Designing a small binder for DivK

DivK is a cell division response regulator from Alphaproteobacteria. The site considered here is a mostly helical surface with an adjoining loop, where greasy side chains lie among charged and polar ones.

The target sequence: MRKIVLVEDNEINAKLIRDFLKFKGYDVIIVTSGLDAKEIVLKELPKLILMDIQLFGMSGIEAAKSIKEDPILKNIPIIAVSAFSKEKLEEKDLSEFFIDYVEKPIDFQSFGLKIEKFMV

The starting binder, 85 residues long: MKESKSKILNVEVDGKKYMVHIFGEFDGDEVLGVFVAVLQLDENGNVLSNSSYQEDDPLAKAVFNFPDMSDEELKKIVEEELKKQ

The two are predicted to dock like this:
């Protein structure tokens, strides 16, 4: 199944991303809290995780780390979604947890291409 | 061969500012689908709300061939649709 877990606590952003991904034919599960992310990912076993790294209450980095530490989940690719530029994210050396990055505001053309690479 | 194209437009209707993303998938001359996101912005550029349009929606149909249309034509169509709301 073409299942994606989207971890995003901003309802407006989550709706936009889900609407686009559903248009592309993907099944999207929204998680609004980094604290719930690992539990939901374990339940759903998605092909791809989209993680907003600026989550309320817990950073997306901490949530991604928690997932990567789990032997069942560690091989599921995680793409970071962030308002920060790629240069600023690379300064933080976040490649340990994230296989790619998507900068906000989302360019649907490039975003669609990035998603397709992991949903084949 | 399947390919995608997009355009971003900035429009203002009745004092409200919008950013409009038009995304389409094509196979040669065949239009496979068009997705339109309309984002209402505040004075600082923050998104206040969004709407998406596709398939049977009049706005999506009206911009079905957007790669062959000028920005002025597209803005006029989007403005007209937004005034209906």
């Amino acid at each position: 199944m073409r299942k994606i877990v989207l971890v995003e606590d901003n309802e407006i952003n989550a709706k936009l991303i889900r609407d686009f991904l559903k248009f592309k034919g993907y099944d999207v599960i929204i998680v609004t809290s980094g604290l719930d992310a690992k539990e939901i990912v374990l339940k759903e076993l998605p092909k791809l995780i989209l993680m907003d790294i600026q989550l309320f209450g817990m950073s997306g980095i901490e949530a991604a780390k928690s997932i990567k530490e789990d032997p069942i989940l560690k091989n599921i690719p995680i793409i970071a979604v962030s308002a920060f530029s790629k240069e600023k994210l690379e300064e933080k050396d976040l490649s340990e947890f994230f296989i790619d990055y998507v900068e906000k505001p989302i360019d649907f053309q490039s975003f669609g291409l990035k998603i397709e690479k992991f949903m084949v | 061969m399947k390919e995608s194209k997009s355009k971003i437009l900035n429009v203002e209707v009745d004092g409200k500012k919008y950013m409009v993303h038009i995304f389409g998938e094509f196979d040669g001359d065949e239009v496979l689908g068009v997705f339109v996101a309309v984002l209402q912005l505040d004075e600082n550029g923050n998104v206040l709300s969004n709407s998406s349009y596709q398939e049977d929606d009049p706005l999506a149909k009206a911009v079905f061939n957007f790669p062959d249309m000028s920005d002025e034509e597209l803005k006029k169509i989007v403005e007209e649709e937004l005034k209906k709301q």

Every structure and binding effect described here is a computational prediction, with no experimental measurement behind it.

The binder lays a sheet of strands against the target's Leu16, Phe20, Phe23 and Phe108, with Asp19, Lys24 and Gln109 offering polar partners. Each step makes one or more replacements in the parent sequence, meaning the best design so far, and is compared with it.

Q: What does His21Ile + Phe23Arg + Asn50Asp do?

A: Predicted affinity falls sharply, and no reliable complex emerges. In the parent, binder Phe23 on strand 2 rests against the target's Phe20, Phe23, Lys24, Phe108 and Gln109. Binder His21 meets target Phe108, and Asn50 hydrogen bonds to target Lys15 and the Ile12 backbone. Putting charged arginine among aromatic rings is a plausible cause, though the three replacements cannot be separated.

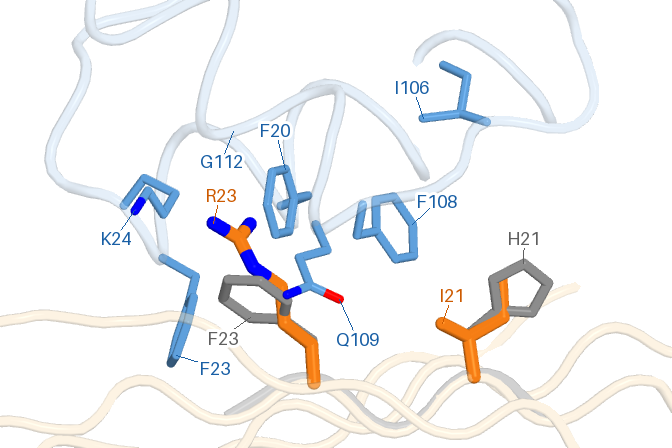
Phe23Arg and His21Ile, laid onto the parent's pose near target Phe20, Phe23 and Phe108, with old side chains gray, new ones orange and target residues blue. Only one of the repeated predictions is pictured each time, with dashes for its possible hydrogen bonds; the discussion ignores those that don't recur across predictions.

Q: How does Ala37Trp fare?

A: It is predicted to diminish binding greatly, leaving no trustworthy pose. Binder Ala37, on strand 3, sits against target Phe108. A methyl group fits there, and a double ring probably holds the two surfaces apart.

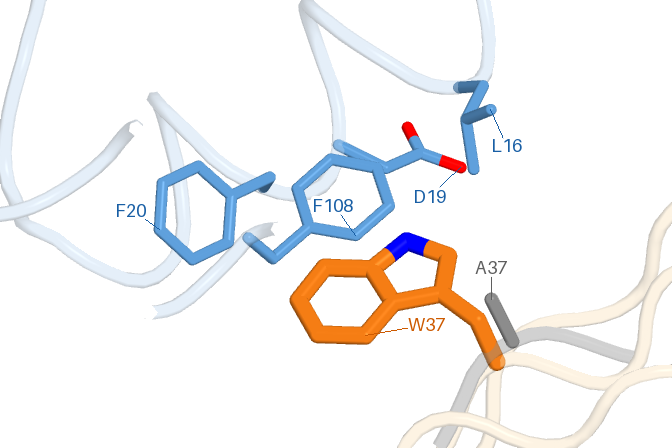
Ala37Trp with target Leu16, Asp19, Phe20 and Phe108.

Q: What about His21Val + Glu25Gln + Gln54Arg?

A: Computed binding goes down steeply, and the binder's placement becomes uncertain. Neutral Gln25 cannot keep Glu25's salt bridge to target Lys24. The other two replacements alter side chains that touched target Phe108 and Phe23. Any of them could contribute.

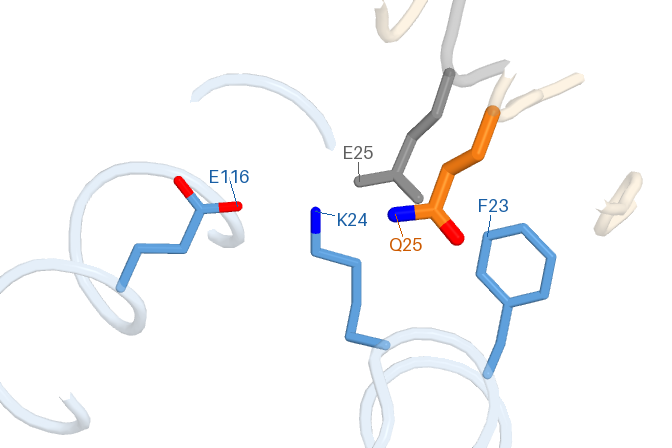
Glu25Gln with target Phe23, Lys24 and Glu116.

Q: What comes of Met19Arg + Ser49Gly + Asn50Ser?

A: This combination is predicted to boost binding, and it becomes the parent sequence. Binder position 19 has no stable target contact either way, and position 49 on strand 4 still just grazes target Ile12. Ser50 gives up Asn50's hydrogen bonds and only brushes target Ile12 and Leu16. The contacts do not explain the gain, but those bonds appear dispensable.

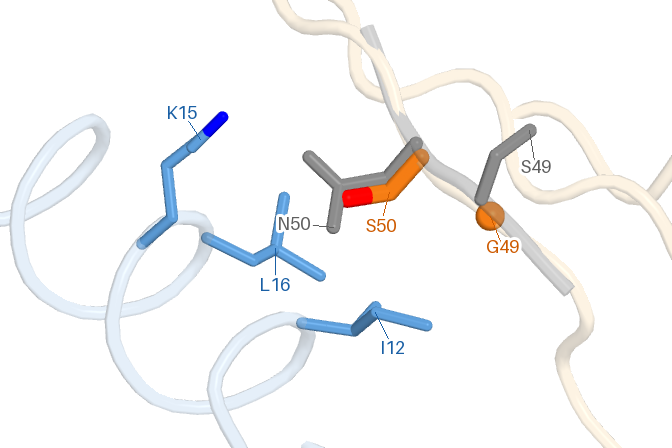
Asn50Ser and Ser49Gly with target Ile12, Lys15 and Leu16.

Q: How does Ser4Leu + Phe35Trp compare?

A: The pair is computed to be unfavorable. Leu4, on strand 1, keeps the backbone hydrogen bond to target Gln109 and reaches target Leu113. Trp35, on strand 3, retains Phe35's contacts with target Asp19, Phe20, Phe23 and Phe108, and adds Leu16. Binder Lys2 also gains a salt bridge to target Glu116. However, binder Ala37 loses target Phe108 and Glu25 no longer lies snugly against target Lys24, so the extra bulk may shift the sheet.

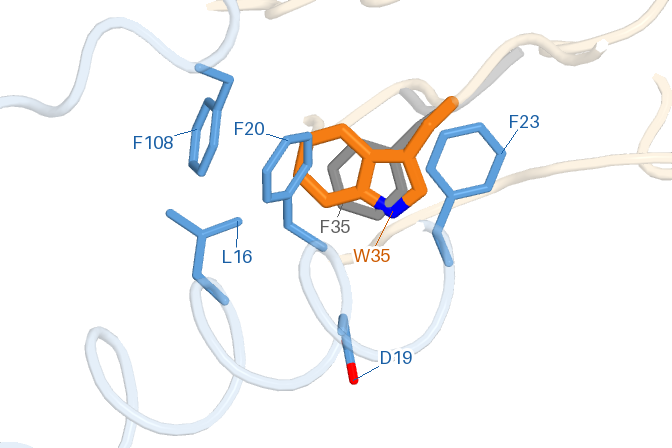
Phe35Trp with target Leu16, Asp19, Phe20, Phe23 and Phe108.

Q: What happens with Ser6Lys + Phe35His?

A: Predicted affinity falls a long way, with no dependable docking. Binder Ser6 supplied a short hydrogen bond partner for target Gln109, a role that long lysine may not fill. Histidine puts a smaller, polar ring where Phe35 met three target phenylalanines. Either change could be costly.

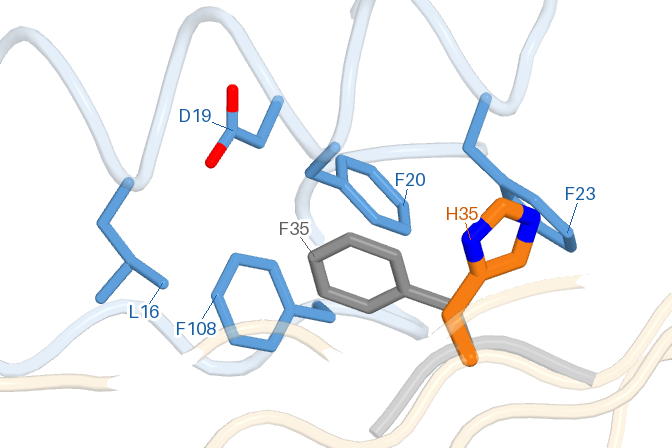
Phe35His, laid onto the parent's pose beside target Asp19, Phe20, Phe23 and Phe108.

Q: What is the effect of Gln54Tyr?

A: It is expected to enhance affinity, and it is carried forward. This binder loop position leans on target Phe23 both before and after. The partner is unchanged, but a flat aromatic ring probably covers it better than a flexible amide does.

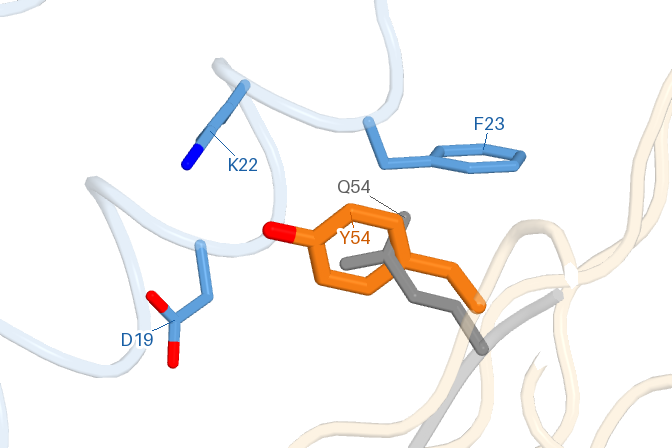
Gln54Tyr with target Asp19, Lys22 and Phe23.

Q: Where does Glu25Lys + Leu48Arg lead?

A: Computed binding goes down. Binder Lys25 now touches target Phe23, but the salt bridge to target Lys24 is gone. Position 48, on strand 4, only skims target Ile12 with either side chain. The charge reversal is the likelier cause, even though it removes a possible repulsion from target Glu116.

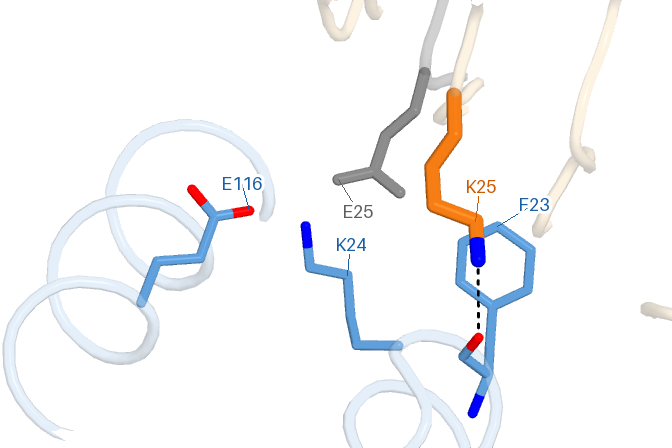
Glu25Lys with target Phe23, Lys24 and Glu116.

Q: What does Glu79Lys do?

A: Predicted affinity holds about level, and the parent stays. This position on the binder's second helix makes no lasting target contact with either charge, which probably explains the indifference.

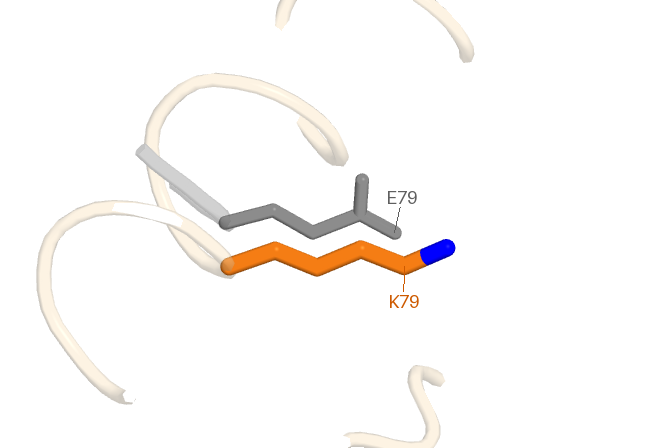
Glu79Lys, with no target residue near enough to draw.

Q: How does Leu48Phe fare?

A: Computed binding is essentially unchanged, so the replacement is not kept. Like leucine, the ring makes only glancing contact with target Ile12. Extra greasy surface seems to offer little when it has so little to rest on.

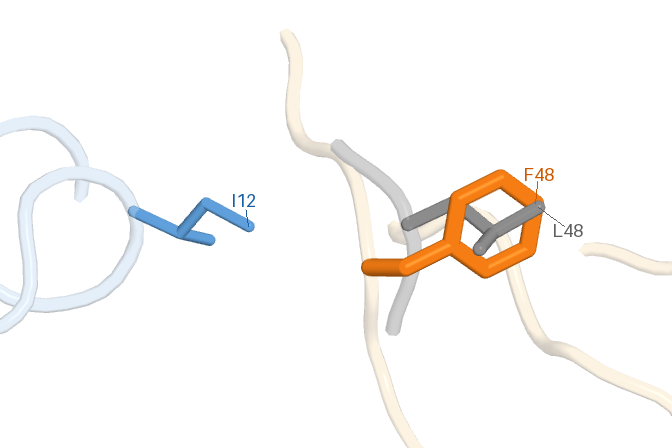
Leu48Phe with target Ile12.

Q: What about His21Gln + Leu48Val?

A: Predicted affinity rises, and both replacements join the parent sequence. Binder His21 simply lay against target Phe108. Gln21 keeps that contact, adds target Asp107, and hydrogen bonds to the backbone of target Ile106 and Phe108. Its amide can both donate and accept hydrogen bonds, which suits an exposed stretch of backbone. Binder Tyr54 also picks up target Asp19, while Val48 remains at the fringe of Ile12. Gln21 looks like the main contributor, although it is not tested alone.

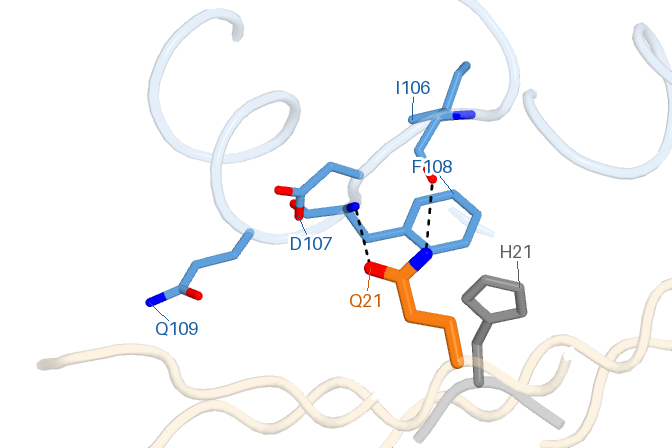
His21Gln with target Ile106, Asp107, Phe108 and Gln109.

Q: What comes of Ser52Phe?

A: It is computed to be strongly unfavorable. Binder Ser52, on strand 4, hydrogen bonds to target Asp19. Phenylalanine spreads over target Lys15, Leu16 and Asp19 but cannot make that bond, and binder Leu39 loses its contact with Leu16. The ring probably covers a charged group without satisfying it, while crowding a useful neighbor.

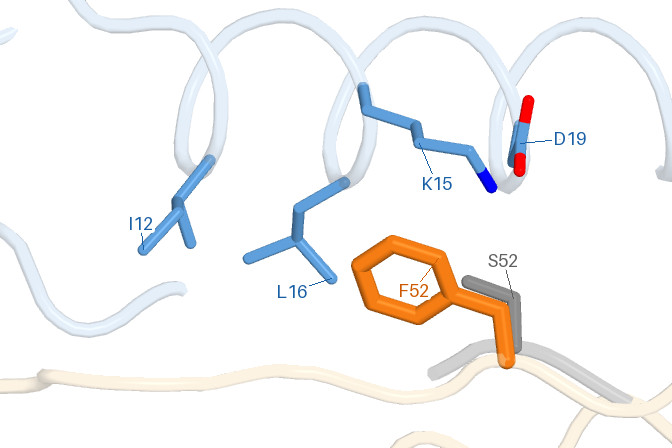
Ser52Phe with target Ile12, Lys15, Leu16 and Asp19.

Q: How does Ser4His + Lys5Leu + Phe35Ile compare?

A: The set is expected to reduce affinity. Binder His4 loses the backbone hydrogen bond to target Gln109, and Leu5 drops Lys5's faint contact with it. Ile35 still meets the three target phenylalanines but no longer reaches Asp19. New contacts from binder Glu25 to target Phe23 and binder Leu39 to target Pro105 apparently do not compensate.

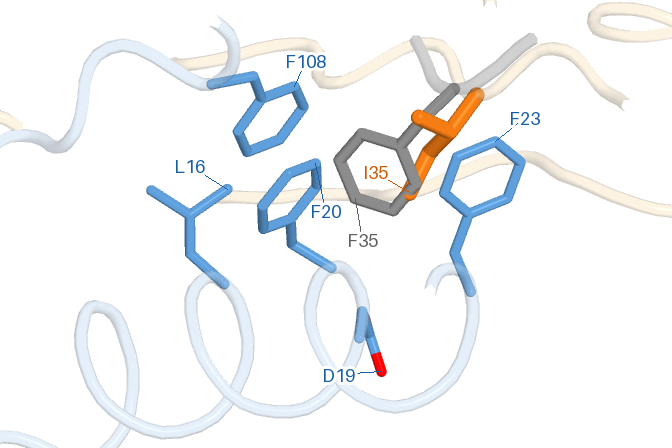
Phe35Ile with target Leu16, Asp19, Phe20, Phe23 and Phe108.

Q: What happens with Ile8Thr?

A: Predicted binding hardly moves, and the parent is retained. Neither side chain at this strand 1 position engages the target consistently, so the added polarity has little chance to affect the interface.

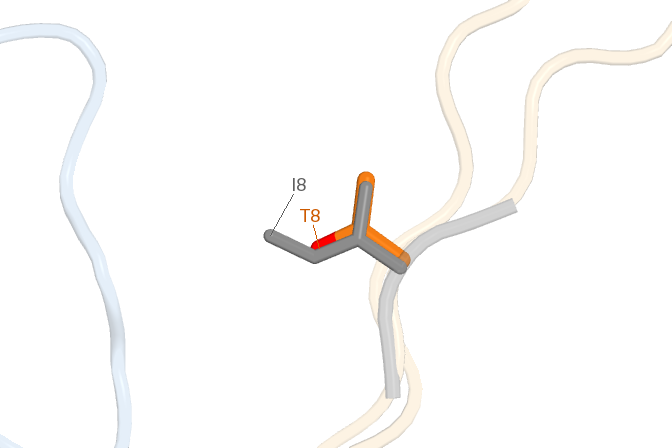
Ile8Thr, with no target residue close enough to show.

Q: What is the effect of Phe35Tyr?

A: It is predicted to diminish binding. Binder Tyr35 touches the same four target residues as Phe35, but binder Tyr54 loses target Asp19. The added hydroxyl may be awkward to accommodate in this close, largely nonpolar space.

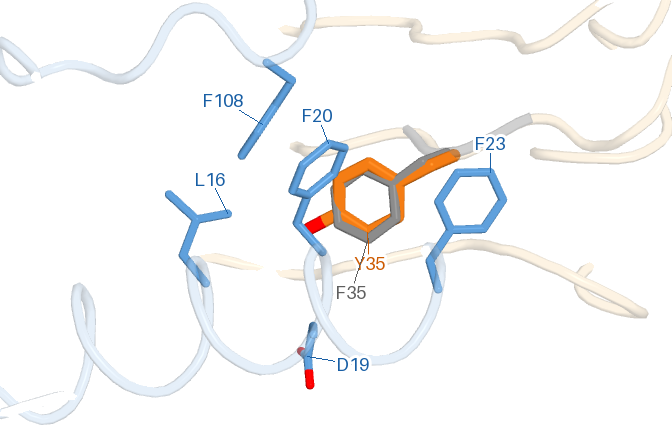
Phe35Tyr with target Leu16, Asp19, Phe20, Phe23 and Phe108.

Q: Where does Phe35Ala lead?

A: Computed binding goes down heavily. Binder Ala35 reaches only target Phe23, giving up Asp19, Phe20 and Phe108, and probably leaves a hollow. Taken together, the variants here suggest a space matched to phenylalanine in both size and greasiness.

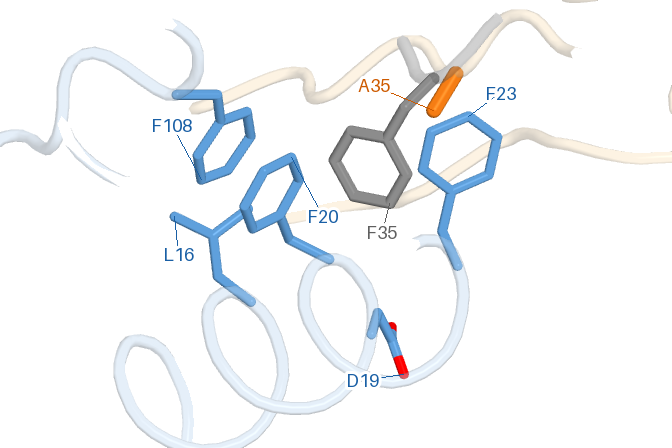
Phe35Ala with target Leu16, Asp19, Phe20, Phe23 and Phe108.

The best design overall carries Met19Arg + His21Gln + Leu48Val + Ser49Gly + Asn50Ser + Gln54Tyr. It is predicted to bind far better than the starting binder, with a confidently modelled interface.

Its sequence: MKESKSKILNVEVDGKKYRVQIFGEFDGDEVLGVFVAVLQLDENGNVVGSSSYYEDDPLAKAVFNFPDMSDEELKKIVEEELKKQ

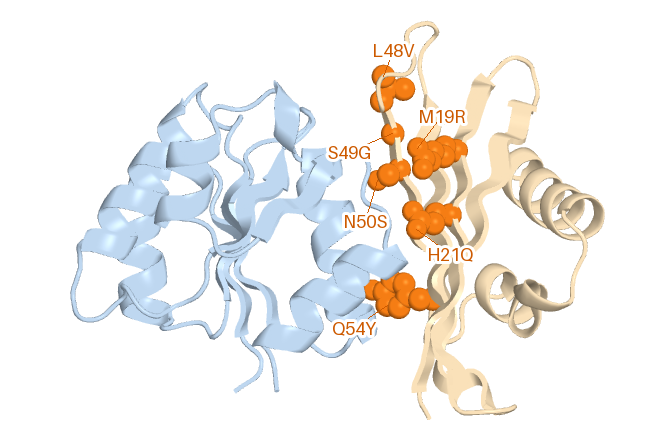
The final complex, with the target pale blue, the binder pale orange and side chains that differ from the start as orange spheres.

For this target, the predictions favor a closely fitted aromatic center. Binder Phe23 and Phe35 cover the target's Phe20, Phe23 and Phe108, with small Ala37 against Phe108, Leu39 on Leu16, and a tyrosine ring at binder position 54 over target Phe23. The evidence is firmest at positions 35, 37 and 54, each of which is changed on its own.

Around that center, the models favor polar groups with specific partners: binder Gln21 for the target backbone at Ile106 and Phe108, Ser52 for Asp19, acidic Glu25 for Lys24, and the Ser4 backbone and Ser6 for Gln109. Binder positions 8, 48 and 79 appear more tolerant. The predictions argue against bulky rings at 37 or 52, against shrinking, enlarging or adding polarity to Phe35, and, less certainly, against a positive charge at 23 or 25.